# Tuning a minibinder against a Rieske domain

The target is a Rieske 2Fe-2S domain-containing protein from Alphaproteobacteria, and the sequence here may be just one domain of it. The site spans several strands and neighboring loops and helices, where a small hydrophobic patch lies among glutamates.

Target sequence: MAVWIEACGTEDIGAEEVIRFDHDGRTFIIARDHENHFYCSDGLCTHEEIHLSGGLVVENTIECPKHSSIFNLSTGEVETPPACEDLRTYPTRTEKGRVFVEV

Starting minibinder, 75 residues: GRYTEREYRRDLAAVVREFLEAFRAVVARRGSLTPELWERYQRGRRIIKDEFLRGYERGRPVERFDLARVVRLLQ

The binder's first helix lays Leu12 and Val16 on the patch, formed by target Leu56 and Val58. Arginines and a lysine from the first two helices pair with target Glu16, Glu17, Glu59 and Glu63.

All structures and binding outcomes here are computed, and none is measured. Each variant is built from and compared with the best design so far, called the parent.

## 1. What do E5F and R6H do together?

They are predicted to impair binding. Early in the binder's first helix, Glu5 has no stable partner, while Arg6 forms a salt bridge with target Glu17. Histidine is shorter and mostly neutral, so losing that bridge is a plausible cause, although the variant cannot be placed reliably on the target.

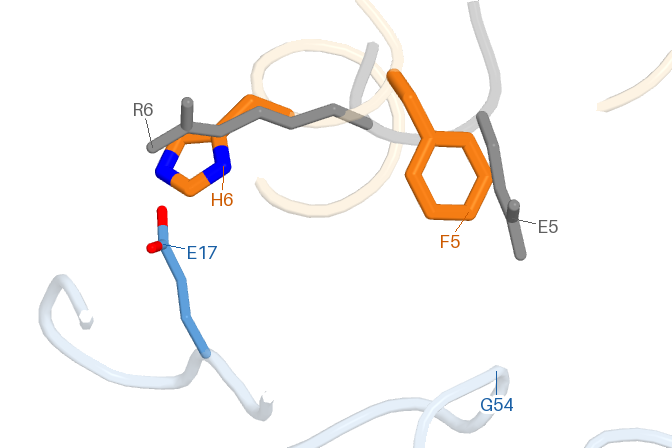
E5F and R6H near target Glu17 and Gly54, with old side chains gray, new ones orange and target residues blue. In every panel, a dashed line is a polar contact in that particular model; the text counts only contacts that most of the models share.

## 2. How do R24D, Q42M and E57L fare?

The variant ranks lower, and its placement is uncertain. In the parent, Arg24 pairs with target Glu59, Gln42 grazes target Thr80, and Glu57 makes no lasting contact. Aspartate at 24 could turn attraction into repulsion, but the three effects cannot be separated.

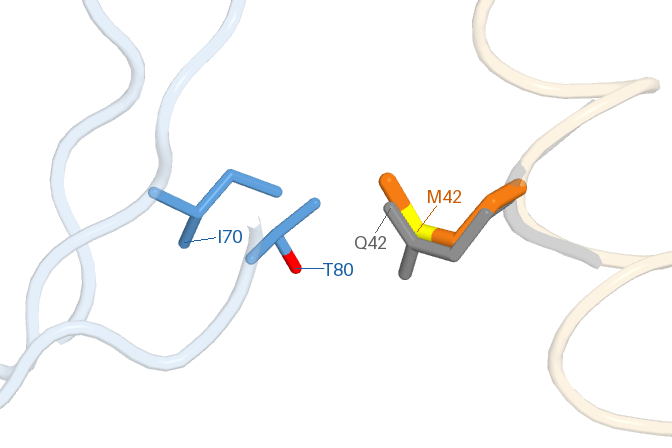
Q42M beside target Ile70 and Thr80, with the variant laid onto the parent's pose.

## 3. What comes of R6Y with V16N?

The result is a poorer predicted binder, with no dependable pose. Tyrosine cannot replace the charge that binder Arg6 offers target Glu17, and asparagine puts a polar amide where Val16 meets target Leu56 and Val58. Either change could be responsible.

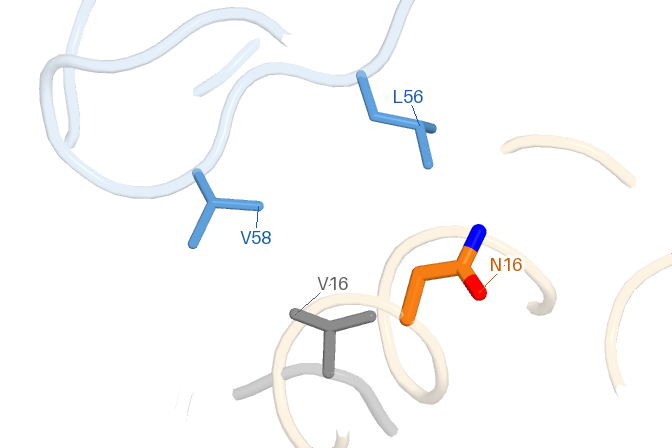
V16N beside target Leu56 and Val58.

## 4. What does L12F do?

This substitution is predicted to impair binding. Binder Leu12 rests against target Leu56, and phenylalanine keeps the hydrophobic character while adding a rigid ring. The space may be too tight for it, though there is no trustworthy pose to confirm that.

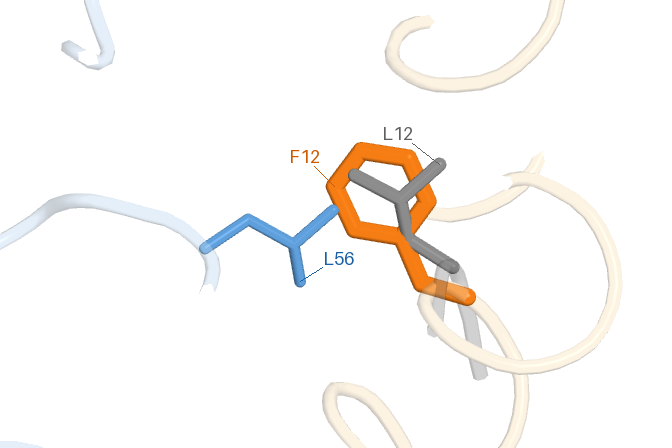
L12F beside target Leu56.

## 5. What about R6S and K49R?

The pair ranks lower and leaves the binding pose unresolved. Serine removes the charge facing target Glu17. On the binder's second helix, Lys49 pairs with target Glu63 and both touches target Pro65 and hydrogen-bonds to its backbone. Arginine keeps the charge but may not fit that geometry.

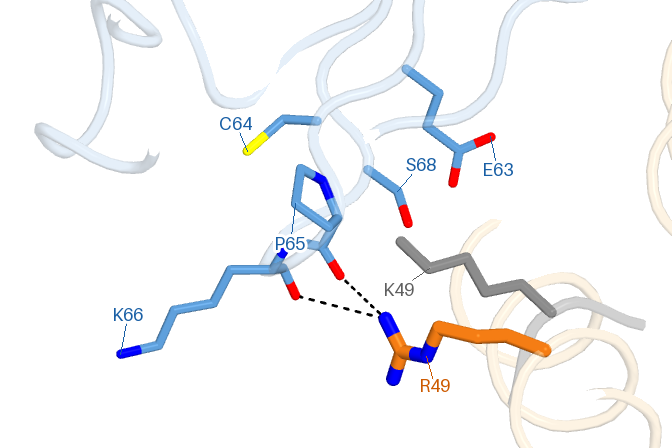
K49R among target Glu63, Pro65 and Ser68.

## 6. How does R17H change things?

The modelled interface improves, and this variant becomes the parent. On the first helix, Arg17's salt bridge with target Glu16 gives way to a hydrogen bond from His17. A compact polar ring may suit this spot better than a long charged chain, even beside an acid.

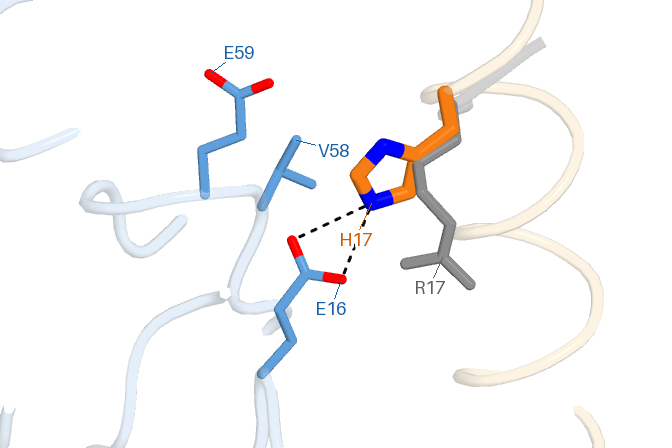
R17H near target Glu16, Val58 and Glu59.

## 7. What happens with R9K and Q42M?

Together they make a better predicted binder, and both are kept. In the current parent, Arg9 only brushes the target stretch from Ser53 to Leu56. Lys9 hydrogen-bonds to the backbone of target Ser53 and Gly55 and lies against Gly54, a natural arrangement for an ammonium group among carbonyls.

Binder Met42 gives up glutamine's hydrogen bonds to target Thr80 and the Glu79 backbone, but adds packing against Ile70 to that on Thr80. Binder His17 also settles against target Glu16. Either substitution may supply the gain.

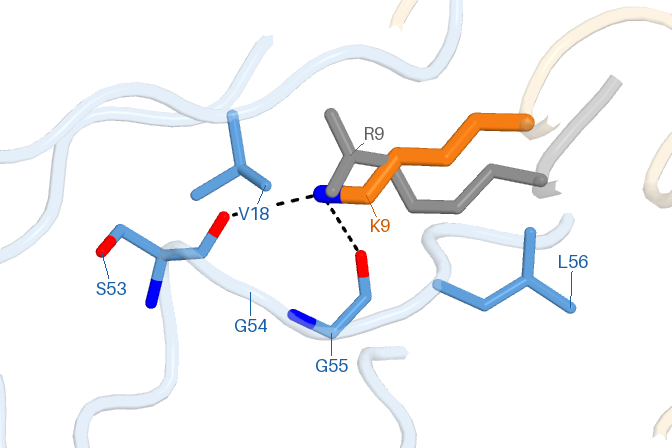
R9K beside target Ser53, Gly54, Gly55 and Leu56.

## 8. Where do K9R, E21R and R24Q lead?

The variant ranks far lower, and the binder adopts a different pose. Arg9 leaves lysine's backbone partners for target Ala15 and Glu16. Binder position 21, previously free, reaches target Glu63 and Ser68, while position 24 trades its bridge with target Glu59 for Pro65, Lys66 and Ser68. The new contacts apparently do not make up for the old anchors.

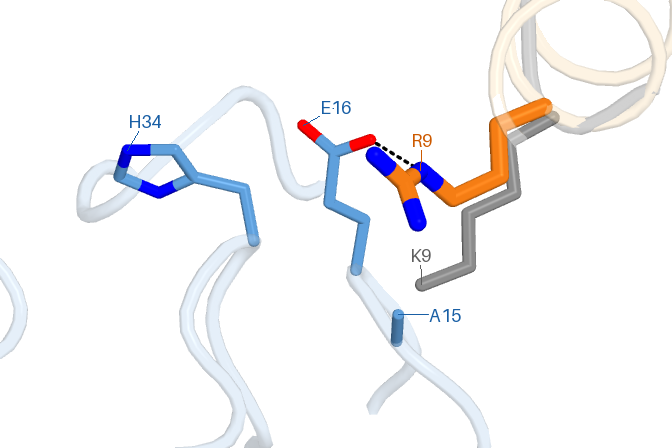
K9R near target Ala15, Glu16 and His34, with the old binder laid onto the new pose.

## 9. What is the effect of R43E and L53Y?

They are predicted to improve binding, and both carry forward. Neither second-helix position touches the target consistently, before or after, so the contacts do not explain the gain.

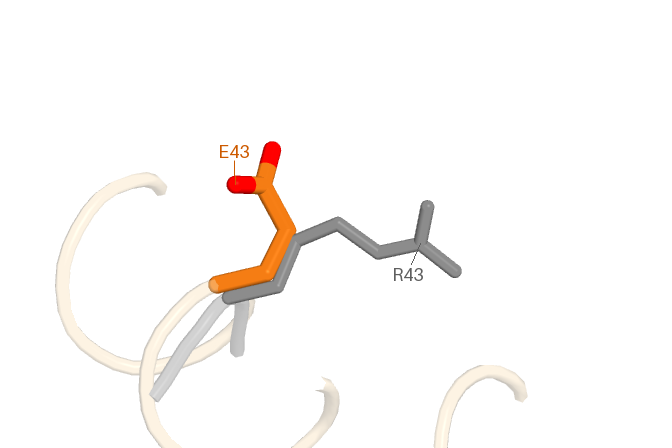
R43E, with no target residue close enough to draw.

## 10. How do V16L and L20N perform?

The modelled interface deteriorates sharply. On the first helix, Leu16 meets target Val58 as valine does, and Asn20, like leucine, only skims target Val58 and Glu59.

The contact changes appear elsewhere. Binder Lys9 shifts a backbone hydrogen bond from target Ser53 to Gly54, Met42 loses target Ile70, and Lys49 loses its hydrogen bond to target Pro65. A longer side chain at 16 may nudge the binder out of position.

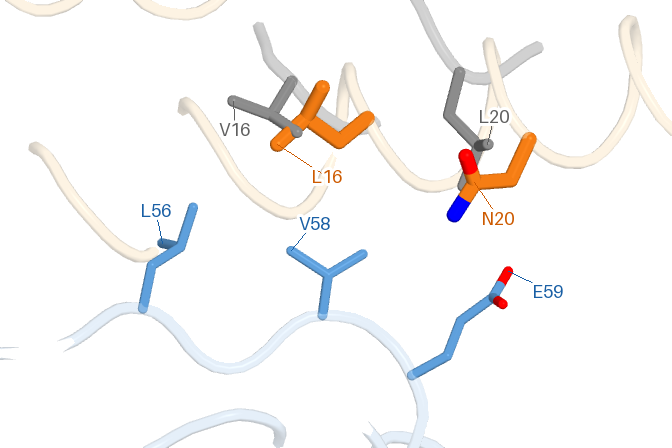
V16L and L20N near target Leu56, Val58 and Glu59.

## 11. What does L20N do alone?

It gives a poorer predicted binder, though the drop is smaller than with V16L included. Asn20 keeps only a glancing contact with target Val58. Binder Lys9 and His17 gain packing on the hydrophobic patch, but Arg6 and Met42 lose theirs on target Glu17 and Ile70, respectively. Leucine favors helices more than asparagine does, so it may help hold its neighbors in place.

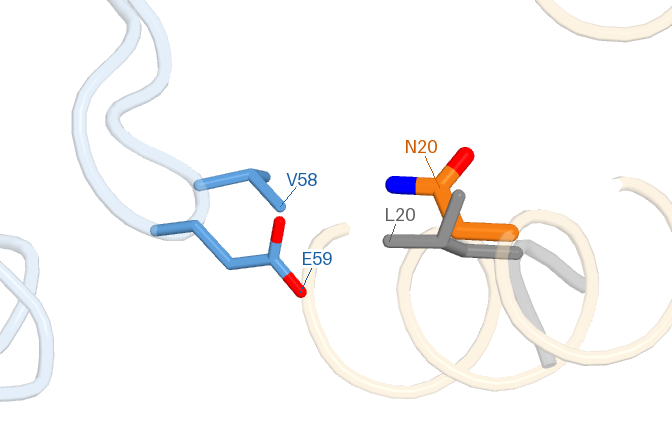
L20N beside target Val58 and Glu59.

## 12. What follows from L12A, E18Q and E21K?

This variant ranks higher and becomes the parent. Ala12 still touches target Leu56, and binder position 18 stays out of contact. Lys21 finds no steady partner, but it removes a negative charge close to target Glu59.

Binder Lys9 now lies against target Leu56, and His17 adds packing on target Val58 and a hydrogen bond to Glu59, while Lys49 loses its bond to target Pro65. Less repulsion and a closer fit around alanine are both plausible causes, and neither is tested alone.

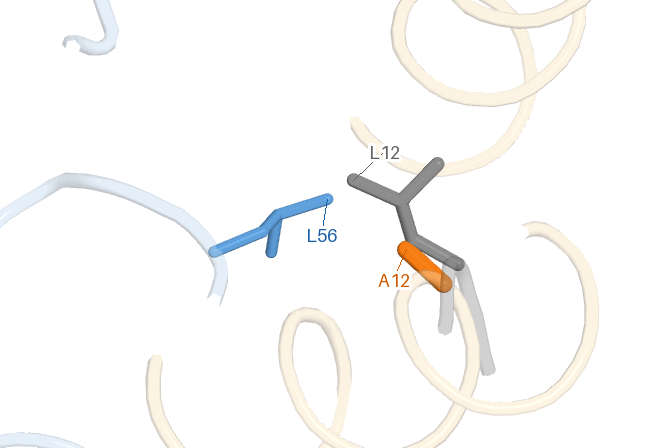
L12A beside target Leu56.

## 13. How does V16L fare alongside A68R?

The pair is predicted to impair binding severely. Binder position 16 keeps its contact with target Val58, and position 68, on the third helix, has no stable contact in either form. The contacts offer no explanation, but another large drop involving V16L casts suspicion on leucine's extra bulk.

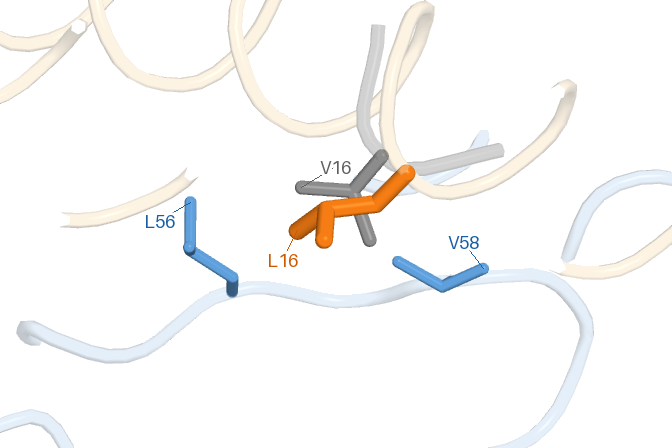
V16L beside target Leu56 and Val58.

## 14. What does K9Y bring?

It yields a much poorer predicted binder, whose position on the target is uncertain. The parent's Lys9 donates hydrogen bonds to the backbone of target Ser53 and Gly55 while leaning on Leu56. A broad, neutral ring probably cannot reproduce that fit.

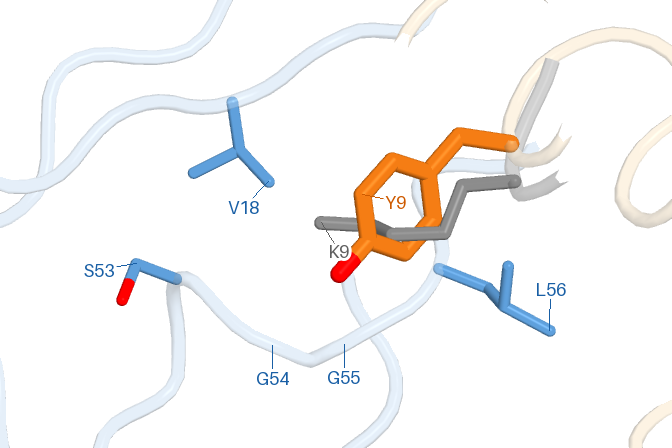
K9Y near target Ser53, Gly55 and Leu56.

## 15. How does L20N behave in the current parent?

It ranks lower here too. Binder Leu20 now sits against target Glu59, whereas asparagine makes only light contact with it and Val58. Binder His17 loses its hold on target Glu59, and Arg6 its packing on target Glu17. Gains on the second helix, including Arg46 and Lys49 against target Ser68, seem not to compensate.

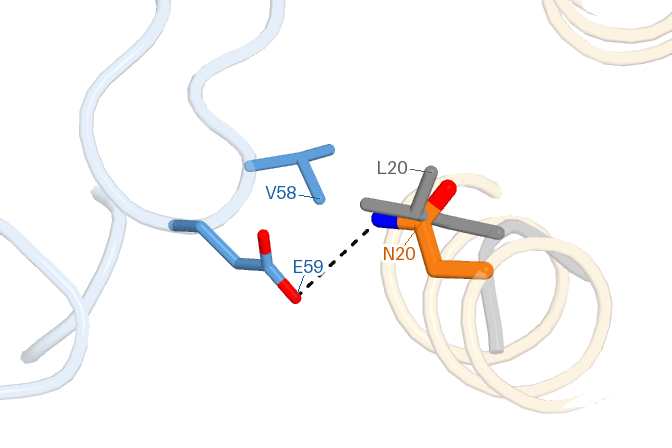
L20N near target Val58 and Glu59.

## 16. What happens when R60E joins V16L and L20N?

The modelled interface deteriorates greatly. Binder position 60 lies in a loop and has no steady target partner either way. Leu16 still meets target Val58, but binder His17 no longer does, and Asn20 loosens the contact with target Glu59. This again suggests a disturbed fit along the first helix.

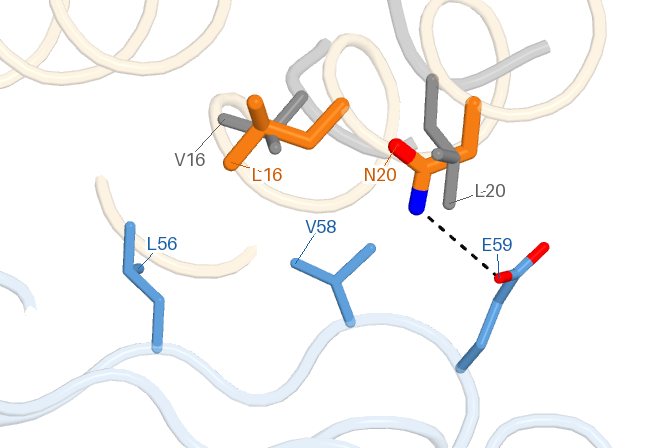
V16L and L20N beside target Leu56, Val58 and Glu59.

## The resulting design

Variant 12 is the best overall and a far better predicted binder than the start. It carries R9K, L12A, R17H, E18Q, E21K, Q42M, R43E and L53Y.

Final sequence: GRYTEREYKRDAAAVVHQFLKAFRAVVARRGSLTPELWERYMEGRRIIKDEFYRGYERGRPVERFDLARVVRLLQ

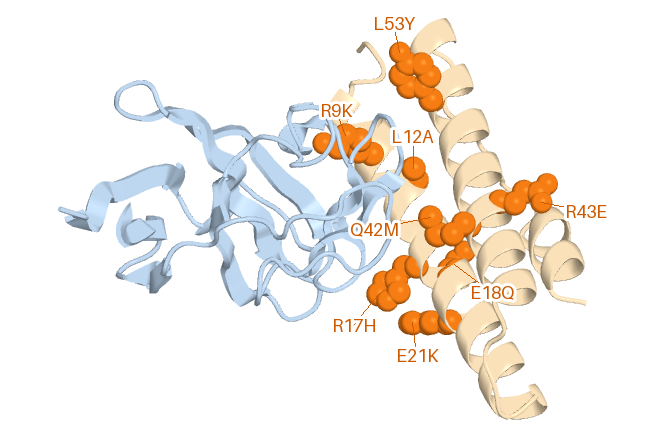
The final complex, with the target pale blue, the binder pale orange and side chains that differ from the start as orange spheres.

## What this target wants

The predictions favor modest hydrophobic side chains at the center: binder Ala12 on target Leu56, and Val16 on target Val58. Beside them, binder Leu20 rests on target Glu59. On the second helix, Met42 covers target Ile70 and shares Thr80 with binder Trp38.

Around that center, they favor positive charges facing the target's acids: Arg6 and Arg10 at Glu17, Arg24 at Glu59, and Arg45 and Lys49 at Glu63. Shape appears to matter as well, with binder Lys9 fitting the target backbone at Ser53 and Gly55, and His17 linking target Glu16 and Glu59.

Single substitutions argue against tyrosine at binder position 9, phenylalanine at 12 and asparagine at 20. With less certainty, because the changes come in combinations, the predictions also disfavor replacing Arg6 or Arg24, putting leucine or asparagine at 16, and leaving an acid at 21 near target Glu59.